# Side-chain substitutions in a minibinder against a DUF2846 protein

The target is a DUF2846 domain-containing protein from Asticcacaulis, possibly a single domain of it. The site consists of loops, which a 75-residue minibinder faces with two helices and a loop of its own. Nothing here is measured in a laboratory: structures and outcomes alike are computed.

Target sequence: MAKLNPVDPVPEGKGQIVFFRPSRFVGAAVSFSVREGDTGIGKLTNGTYFVHVAEPGTHEYNISFETRDTLRLEVEAGETYYVIQSIAMGVIGARPNLTPSTEEAFQEKKLKVTKAKATDRK

Starting binder: DEEDEQIVRFFTELAALLLNGNYELALIFTRDFIVYARDKIEDPDSSSSRRLRRAYRIAKIIYKILKRIIERLKQ

Here is the predicted structure of the unmutated complex.
């Protein structure tokens, strides 16, 4: 059976991370940039995902709005990692989080590939 | 089933915010639900329930009421 959410094979010598955001009402009006340091690598809107290719090694990703959350991953060549974005209710409506996840969770519901571009942090 | 969970959660959490007098967060919560519901209703690759469409209409009314409440409280 074909996968609900297609992901290209990982490039030779690299790892890749699938960042995804399930469709939920909390925070639905807000989009979030995922960054490495201050550099935007992708954007998550409600019910979307994107794939980030990364060199093997230690990486730290962050997501922010009202609050900032950081996720550290040890990336190995040939491996695909899954990171779920969640949103908690905050004072201005959004506290985003990045949490390690699984392919099973990612393939649970149909998502759309993110159309919006991330922004860098100044 | 997932839609029903979102609908129930929205109204349950909205009620809690209103009981605590947290009208600004209630407005944000309602705006978020309206966007969520609109996106599902307008998505050609998705079907939306009659319950979601009803909740969407109710949420739009609630949003207008909340704006009026907040405006009065600023006076």
């Amino acid at each position: 059976m074909a996968k609900l959410n297609p992901v290209d094979p990982v490039p030779e010598g690299k790892g890749q991370i699938v960042f995804f955001r399930p469709s939920r009402f909390v925070g639905a009006a807000v989009s979030f940039s995922v960054r490495e340091g201050d550099t935007g690598i992708g954007k998550l809107t409600n019910g979307t995902y994107f794939v980030h290719v990364a060199e093997p090694g230690t990486h730290e990703y962050n997501i922010s709005f009202e609050t900032r959350d950081t996720l550290r991953l040890e990336v190995e060549a040939g491996e695909t990692y899954y990171v779920i974005q969640s949103i908690a209710m905050g004072v201005i409506g959004a506290r985003p989080n990045l949490t390690p996840s699984t392919e099973e969770a990612f393939q649970e519901k149909k998502l759309k590939v993110t159309k919006a571009k991330a922004t860098d942090r100044k | 089933d997932e839609e029903d969970e979102q609908i129930v959660r929205f109204f349950t959490e909205l009620a809690a915010l209103l009981l605590n007098g947290n009208y600004e967060l209630a407005l944000i919560f309602t705006r978020d639900f309206i966007v969520y519901a609109r996106d599902k209703i307008e998505d050609p690759d998705s079907s939306s329930s009659r319950r979601l469409r009803r909740a969407y209409r109710i949420a739009k009314i609630i949003y207008k009421i909340l704006k009026r409440i907040i405006e009065r409280l600023k006076q």

At the start, binder R9 and F10 on helix 1 and F29, F33 and Y36 on helix 2 surround target F25. Binder L25 and F29 rest against target M89, while binder Q6 and D32 hydrogen-bond to the target backbone. Binder E2 forms salt bridges with target R24 and K109, and binder D43 with target K112.

Each variant is made from the best design so far and compared with it. Residues belong to the binder unless marked as the target's.

## The surface facing target F25 and M89

The predicted effect of E2L + L17M + L25T + D43E on binding is strongly negative. No reliable binding arrangement emerges. Leucine cannot keep the salt bridges of E2, and threonine offers target M89 less nonpolar surface than L25, so either may contribute.

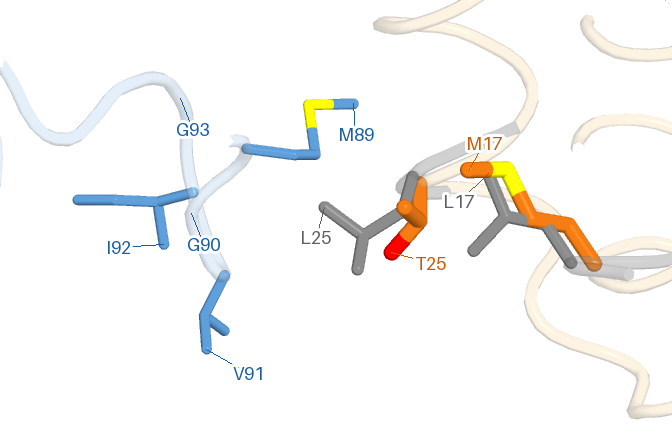
L25T and L17M near target M89 to G93, with old side chains gray, new ones orange and target residues blue. The close-ups each come from a single predicted structure, whose polar contacts are dashed; some don't hold up in repeat predictions, and the text doesn't count them.

Owing to E2D + L25Y + F29L + F33L, the modelled complex weakens greatly. D2, Y25 and L33 keep their predecessors' partners, but L29 loses steady contact with target F25 and M89. R9 also leaves target F25, although Q6 and I7 now lie against it. Shrinking two phenylalanines together may loosen the fit around that ring.

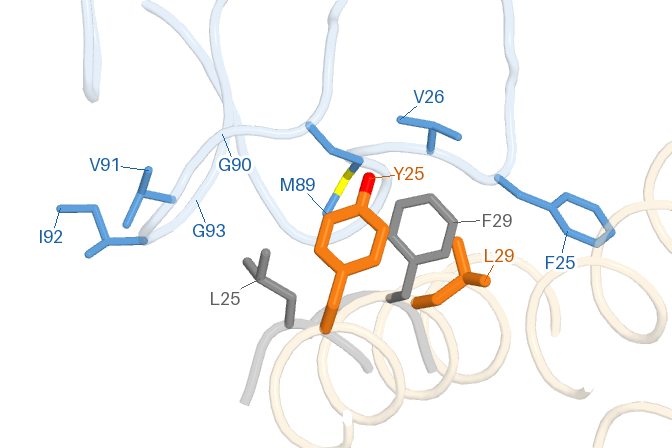
L25Y and F29L beside target F25, V26 and M89 to G93.

With R9P + F10V + L25T + F29D, predicted binding deteriorates sharply. The binder's placement becomes uncertain. All four original side chains touch target F25 or M89; proline probably disturbs helix 1, and aspartate would bring a charge into a nonpolar cluster.

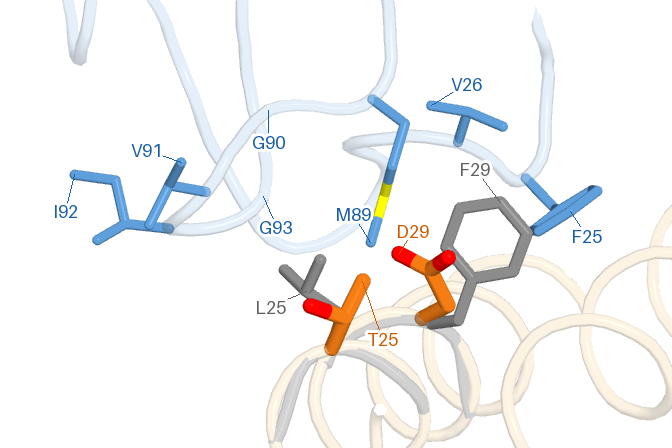
F29D and L25T, overlaid on the earlier pose, near target F25 and M89.

Under L17A + D39Q, the interface is expected to become much weaker. No dependable complex is found, yet neither L17 on helix 1 nor D39 on helix 2 has a steady target partner beforehand. The contacts do not explain this result.

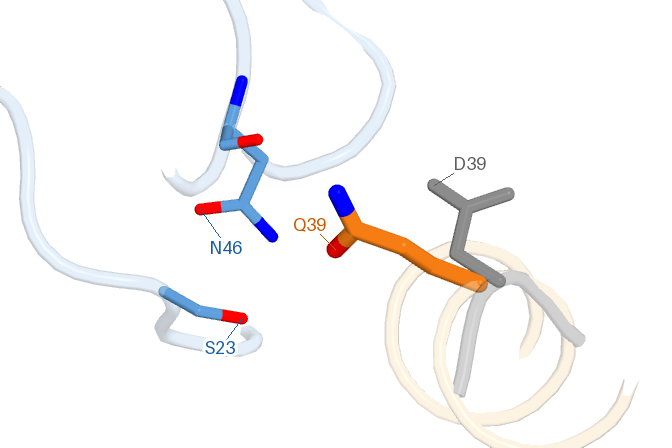
D39Q, overlaid on the earlier pose, near target S23 and N46.

The computed effect of E13A + L17H on binding is about neutral. E13 only grazes target F25, and neither new helix 1 residue engages the target steadily. R9 loses target F25 and L25 loses target M89, suggesting that these contacts are dispensable in this setting. The starting binder remains the best design so far.

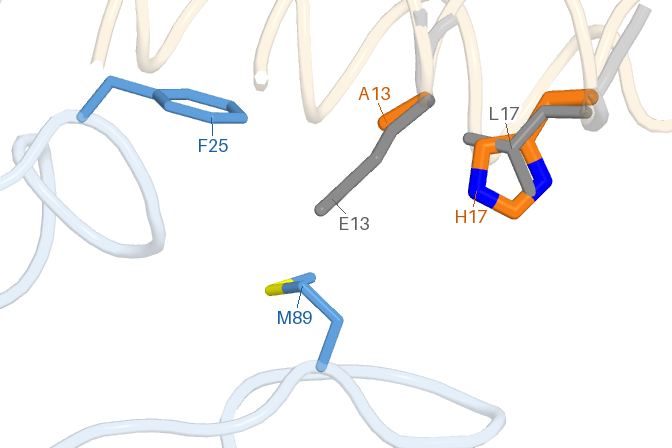
E13A and L17H with target F25 and M89.

## The helices along target S23 to A29

Owing to R9L + F29L + D32N + F33L, the complex is predicted to weaken severely. Its geometry is no longer well defined. Three of the substitutions alter the surroundings of target F25. The fourth removes the charge from D32, which hydrogen-bonds to the backbone of target G27 and A29; asparagine may accept such bonds less well.

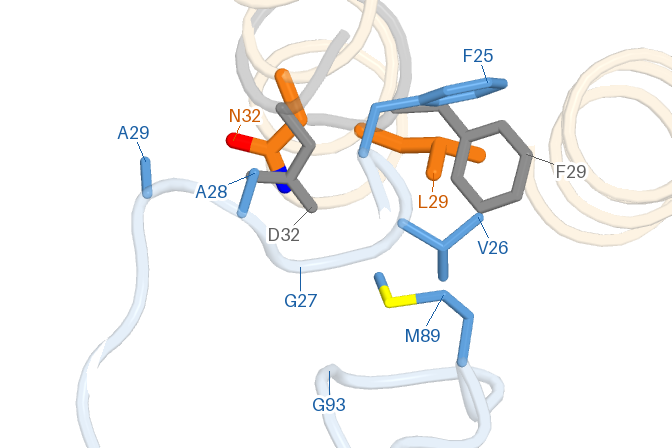
D32N and F29L beside target F25 to A29 and M89.

With E2Q + F10Y + F29Y + D32Y, modelled binding falls far below that of the best design so far. The binder finds no clear position. Plausible causes include the lost charge of E2, new hydroxyls in the nonpolar cluster around target F25, and a bulky ring where D32 meets the target backbone.

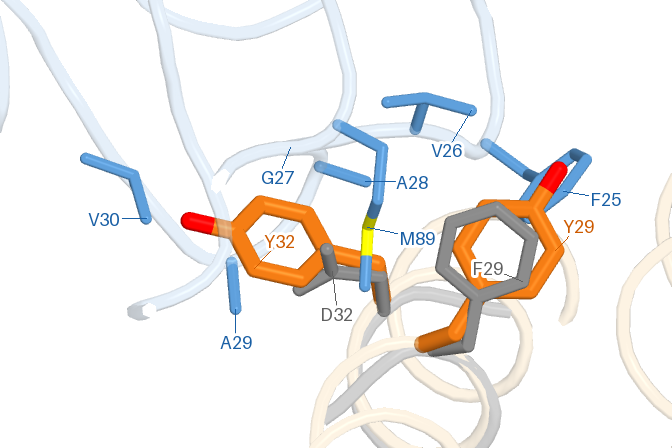
D32Y and F29Y, overlaid on the earlier pose, near target F25 to V30 and M89.

Under E3P + R9L, the interface is expected to become stronger. Like the arginine it replaces, L9 lies against target F25, and its uncharged, nonpolar side chain may suit the ring better. Position 3 has no steady target contact before or after, though proline is often tolerated in a helix's first turn. E2 loses its salt bridge to target R24. Neither substitution can be credited alone, and both are carried forward.

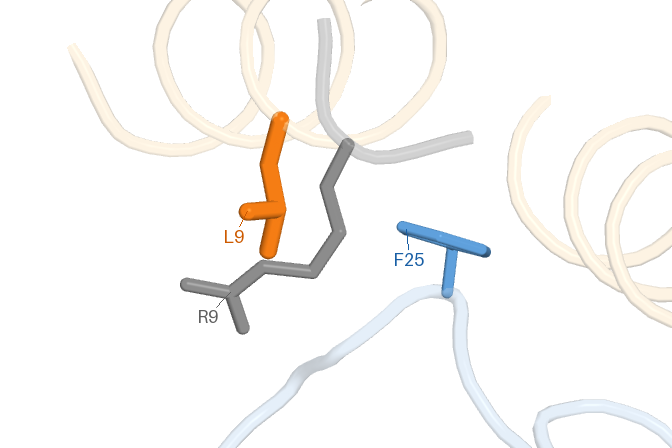
R9L beside target F25.

The predicted effect of Q6E + L9E + A37L + K40E on binding is roughly neutral. E6 and E9 keep the earlier contacts and add salt bridges to target R24, while E2 pairs with target K109. On helix 2, L37 has no steady partner, position 40 still only brushes target S23, and D32 no longer rests on target F25. The cost of taking charges out of water may offset the new pairs. These substitutions are not kept.

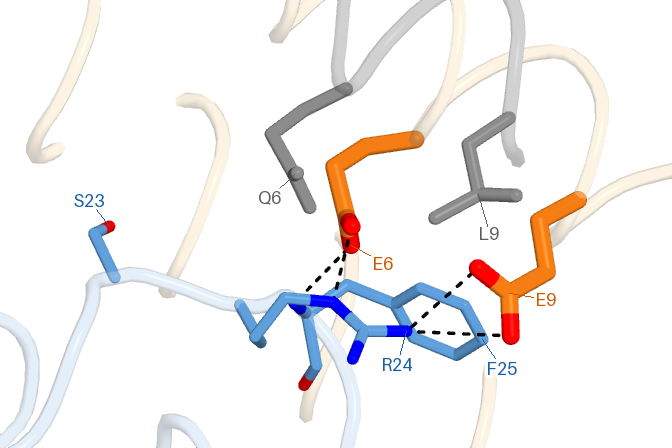
Q6E and L9E beside target S23, R24 and F25.

Owing to E5D + I28V + R31L + D32Y, the computed complex weakens markedly. The binder cannot be placed reliably. Beforehand, E5 and R31 lack steady partners and I28 only skims target M89, whereas D32 touches target F25 and hydrogen-bonds to the backbone of target G27. D32Y is therefore the likeliest cause, though it is not isolated.

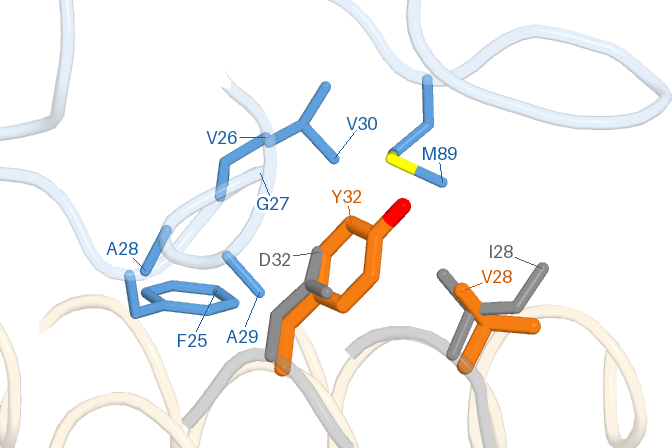
D32Y and I28V near target F25 to V30 and M89.

With F10M + Y36F + D43M + D45E, predicted binding deteriorates steeply. M10 still meets target F25, and F36 still meets target R24 and F25. In the binder loop, M43 loses the salt bridge to target K112 and position 45 remains unengaged; elsewhere, E2 gains a bridge to target K109. The lost charge pair or a poorer fit around target F25 may be responsible.

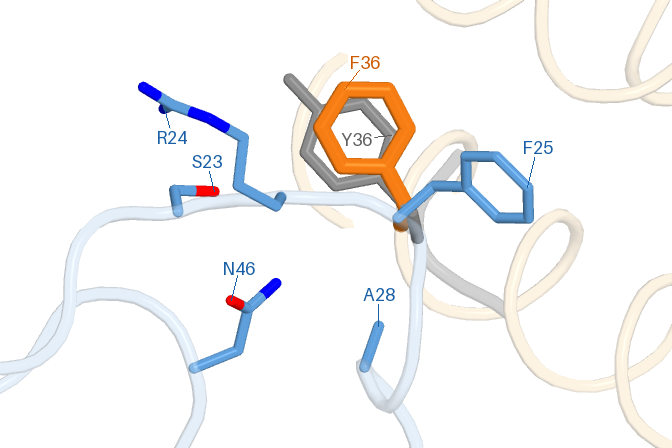
Y36F among target S23, R24, F25, A28 and N46.

Under E5R + E13M + F29L + K40E, the modelled interface becomes stronger. E13 has no steady partner, but M13 reaches target F25, V26 and M89, plausibly joining two loops through one flexible, nonpolar side chain. L29 here retains target F25 and M89. E40 turns a glancing contact with target S23 into a hydrogen bond, while position 5 stays unengaged. E2 regains its bridge to target R24, and Q6 settles against target F25.

All four substitutions are carried forward. F29L and K40E also occur in earlier variants that bring no improvement, so M13 is an attractive explanation, but no variant tests it alone.

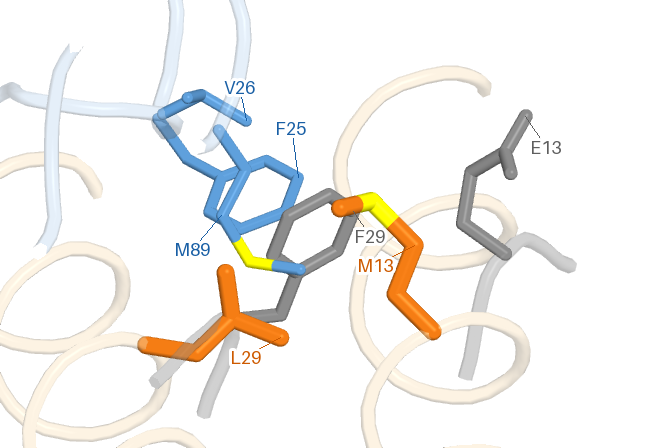
F29L and E13M beside target F25, V26 and M89.

## The face of helix 2 and its neighbors

The predicted effect of I28E + E40F on binding is strongly negative. No convincing arrangement remains. Phenylalanine cannot replace the hydrogen bond from E40 to target S23, and glutamate may be unwelcome where I28 lightly touches target I92 and G93.

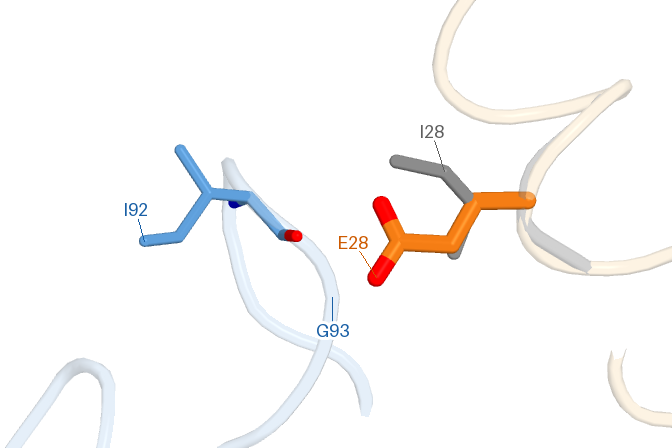
I28E, overlaid on the earlier pose, near target I92 and G93.

Owing to Q6E + L17S + L25F + D32I, the complex is expected to weaken greatly. The binding geometry is unresolved. L17 and L25 both touch target M89 in the best design so far, and a small polar residue and a large ring may spoil that fit. The side chain of I32 also cannot hydrogen-bond to the backbone of target G27 and A29.

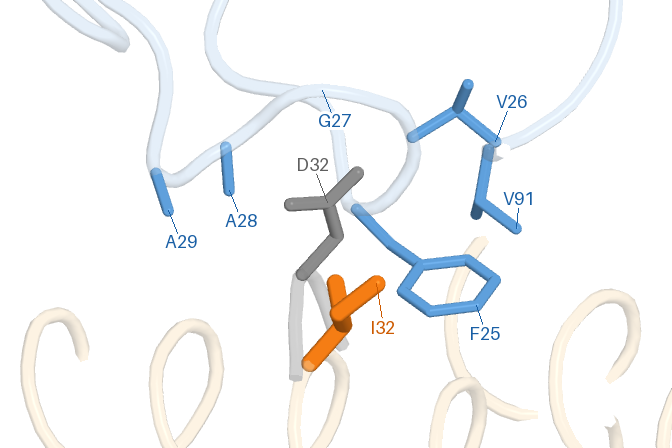
D32I near target F25 to A29 and V91.

With L17I + L25E + R31V + Y36F, computed binding declines sharply. I17 loses target M89, E25 only grazes target M89 and G90, and V31 scarcely reaches target A29, where R31 rests. F36 keeps target R24 and F25 but loses target S23, and E2 no longer lies against target R24. Reduced nonpolar cover for target M89 probably contributes.

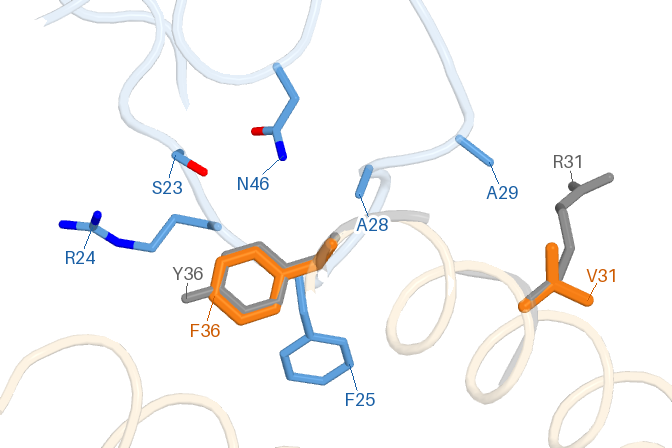
Y36F and R31V near target S23 to F25, A28 and A29.

Under D32S + Y36L, the interface is predicted to become far weaker. The binder has no trustworthy placement. Serine may be too short to reproduce the bonds from D32 to the target backbone, and leucine lacks the broad ring that Y36 lays against target S23, R24 and F25.

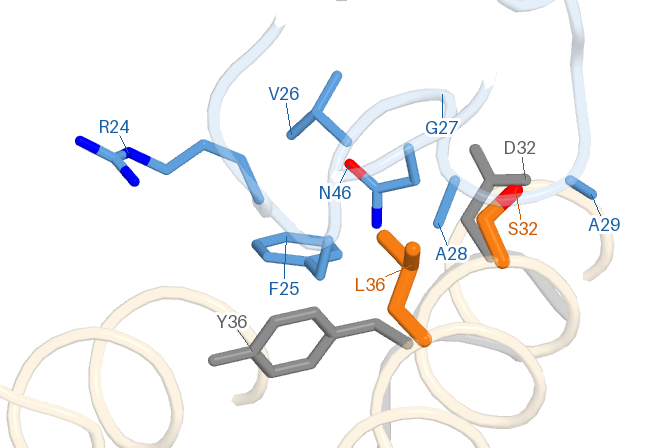
D32S and Y36L, overlaid on the earlier pose, near target R24 to A29.

## The whole interface

The best design overall carries E3P + E5R + R9L + E13M + F29L + K40E. Its interface is confidently modelled, and its predicted binding is far better than that of the starting binder.

Final sequence: DEPDRQIVLFFTMLAALLLNGNYELALILTRDFIVYARDEIEDPDSSSSRRLRRAYRIAKIIYKILKRIIERLKQ

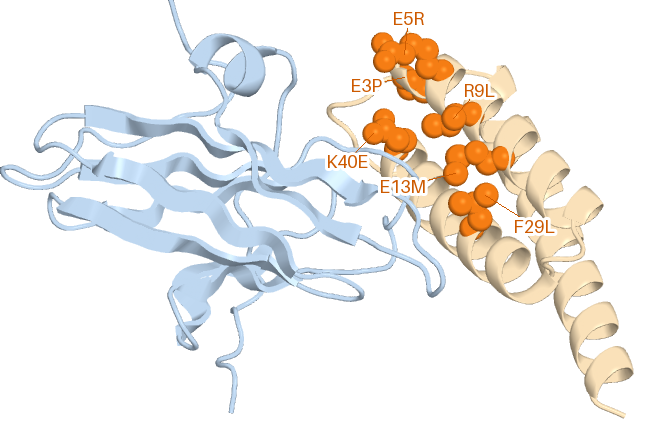
The final complex, with the target pale blue, the binder pale orange and side chains that differ from the start as orange spheres.

The predictions favor a continuous nonpolar surface over target F25 and M89. Aliphatic L9 and aromatic F10, F33 and Y36 surround the former, L17 and L25 cover the latter, and M13 and L29 span both. Nearby, R31 and V35 cover target A29.

They also favor hydrogen-bonding side chains along the loop: Q6 for the backbone of target F25, D32 for that of target G27 and A29, and E40 for target S23. Acidic E2, D43 and D45 pair with target R24, K112 and K110, respectively, although a variant with added bridges to target R24 brings no predicted gain.

The changes to avoid are replacing D32, removing or altering the rings of F10, F33 and Y36, and putting polar or aromatic residues in place of L25. Every variant with such a change has much weaker predicted binding, though always alongside other substitutions, so each preference remains an inference.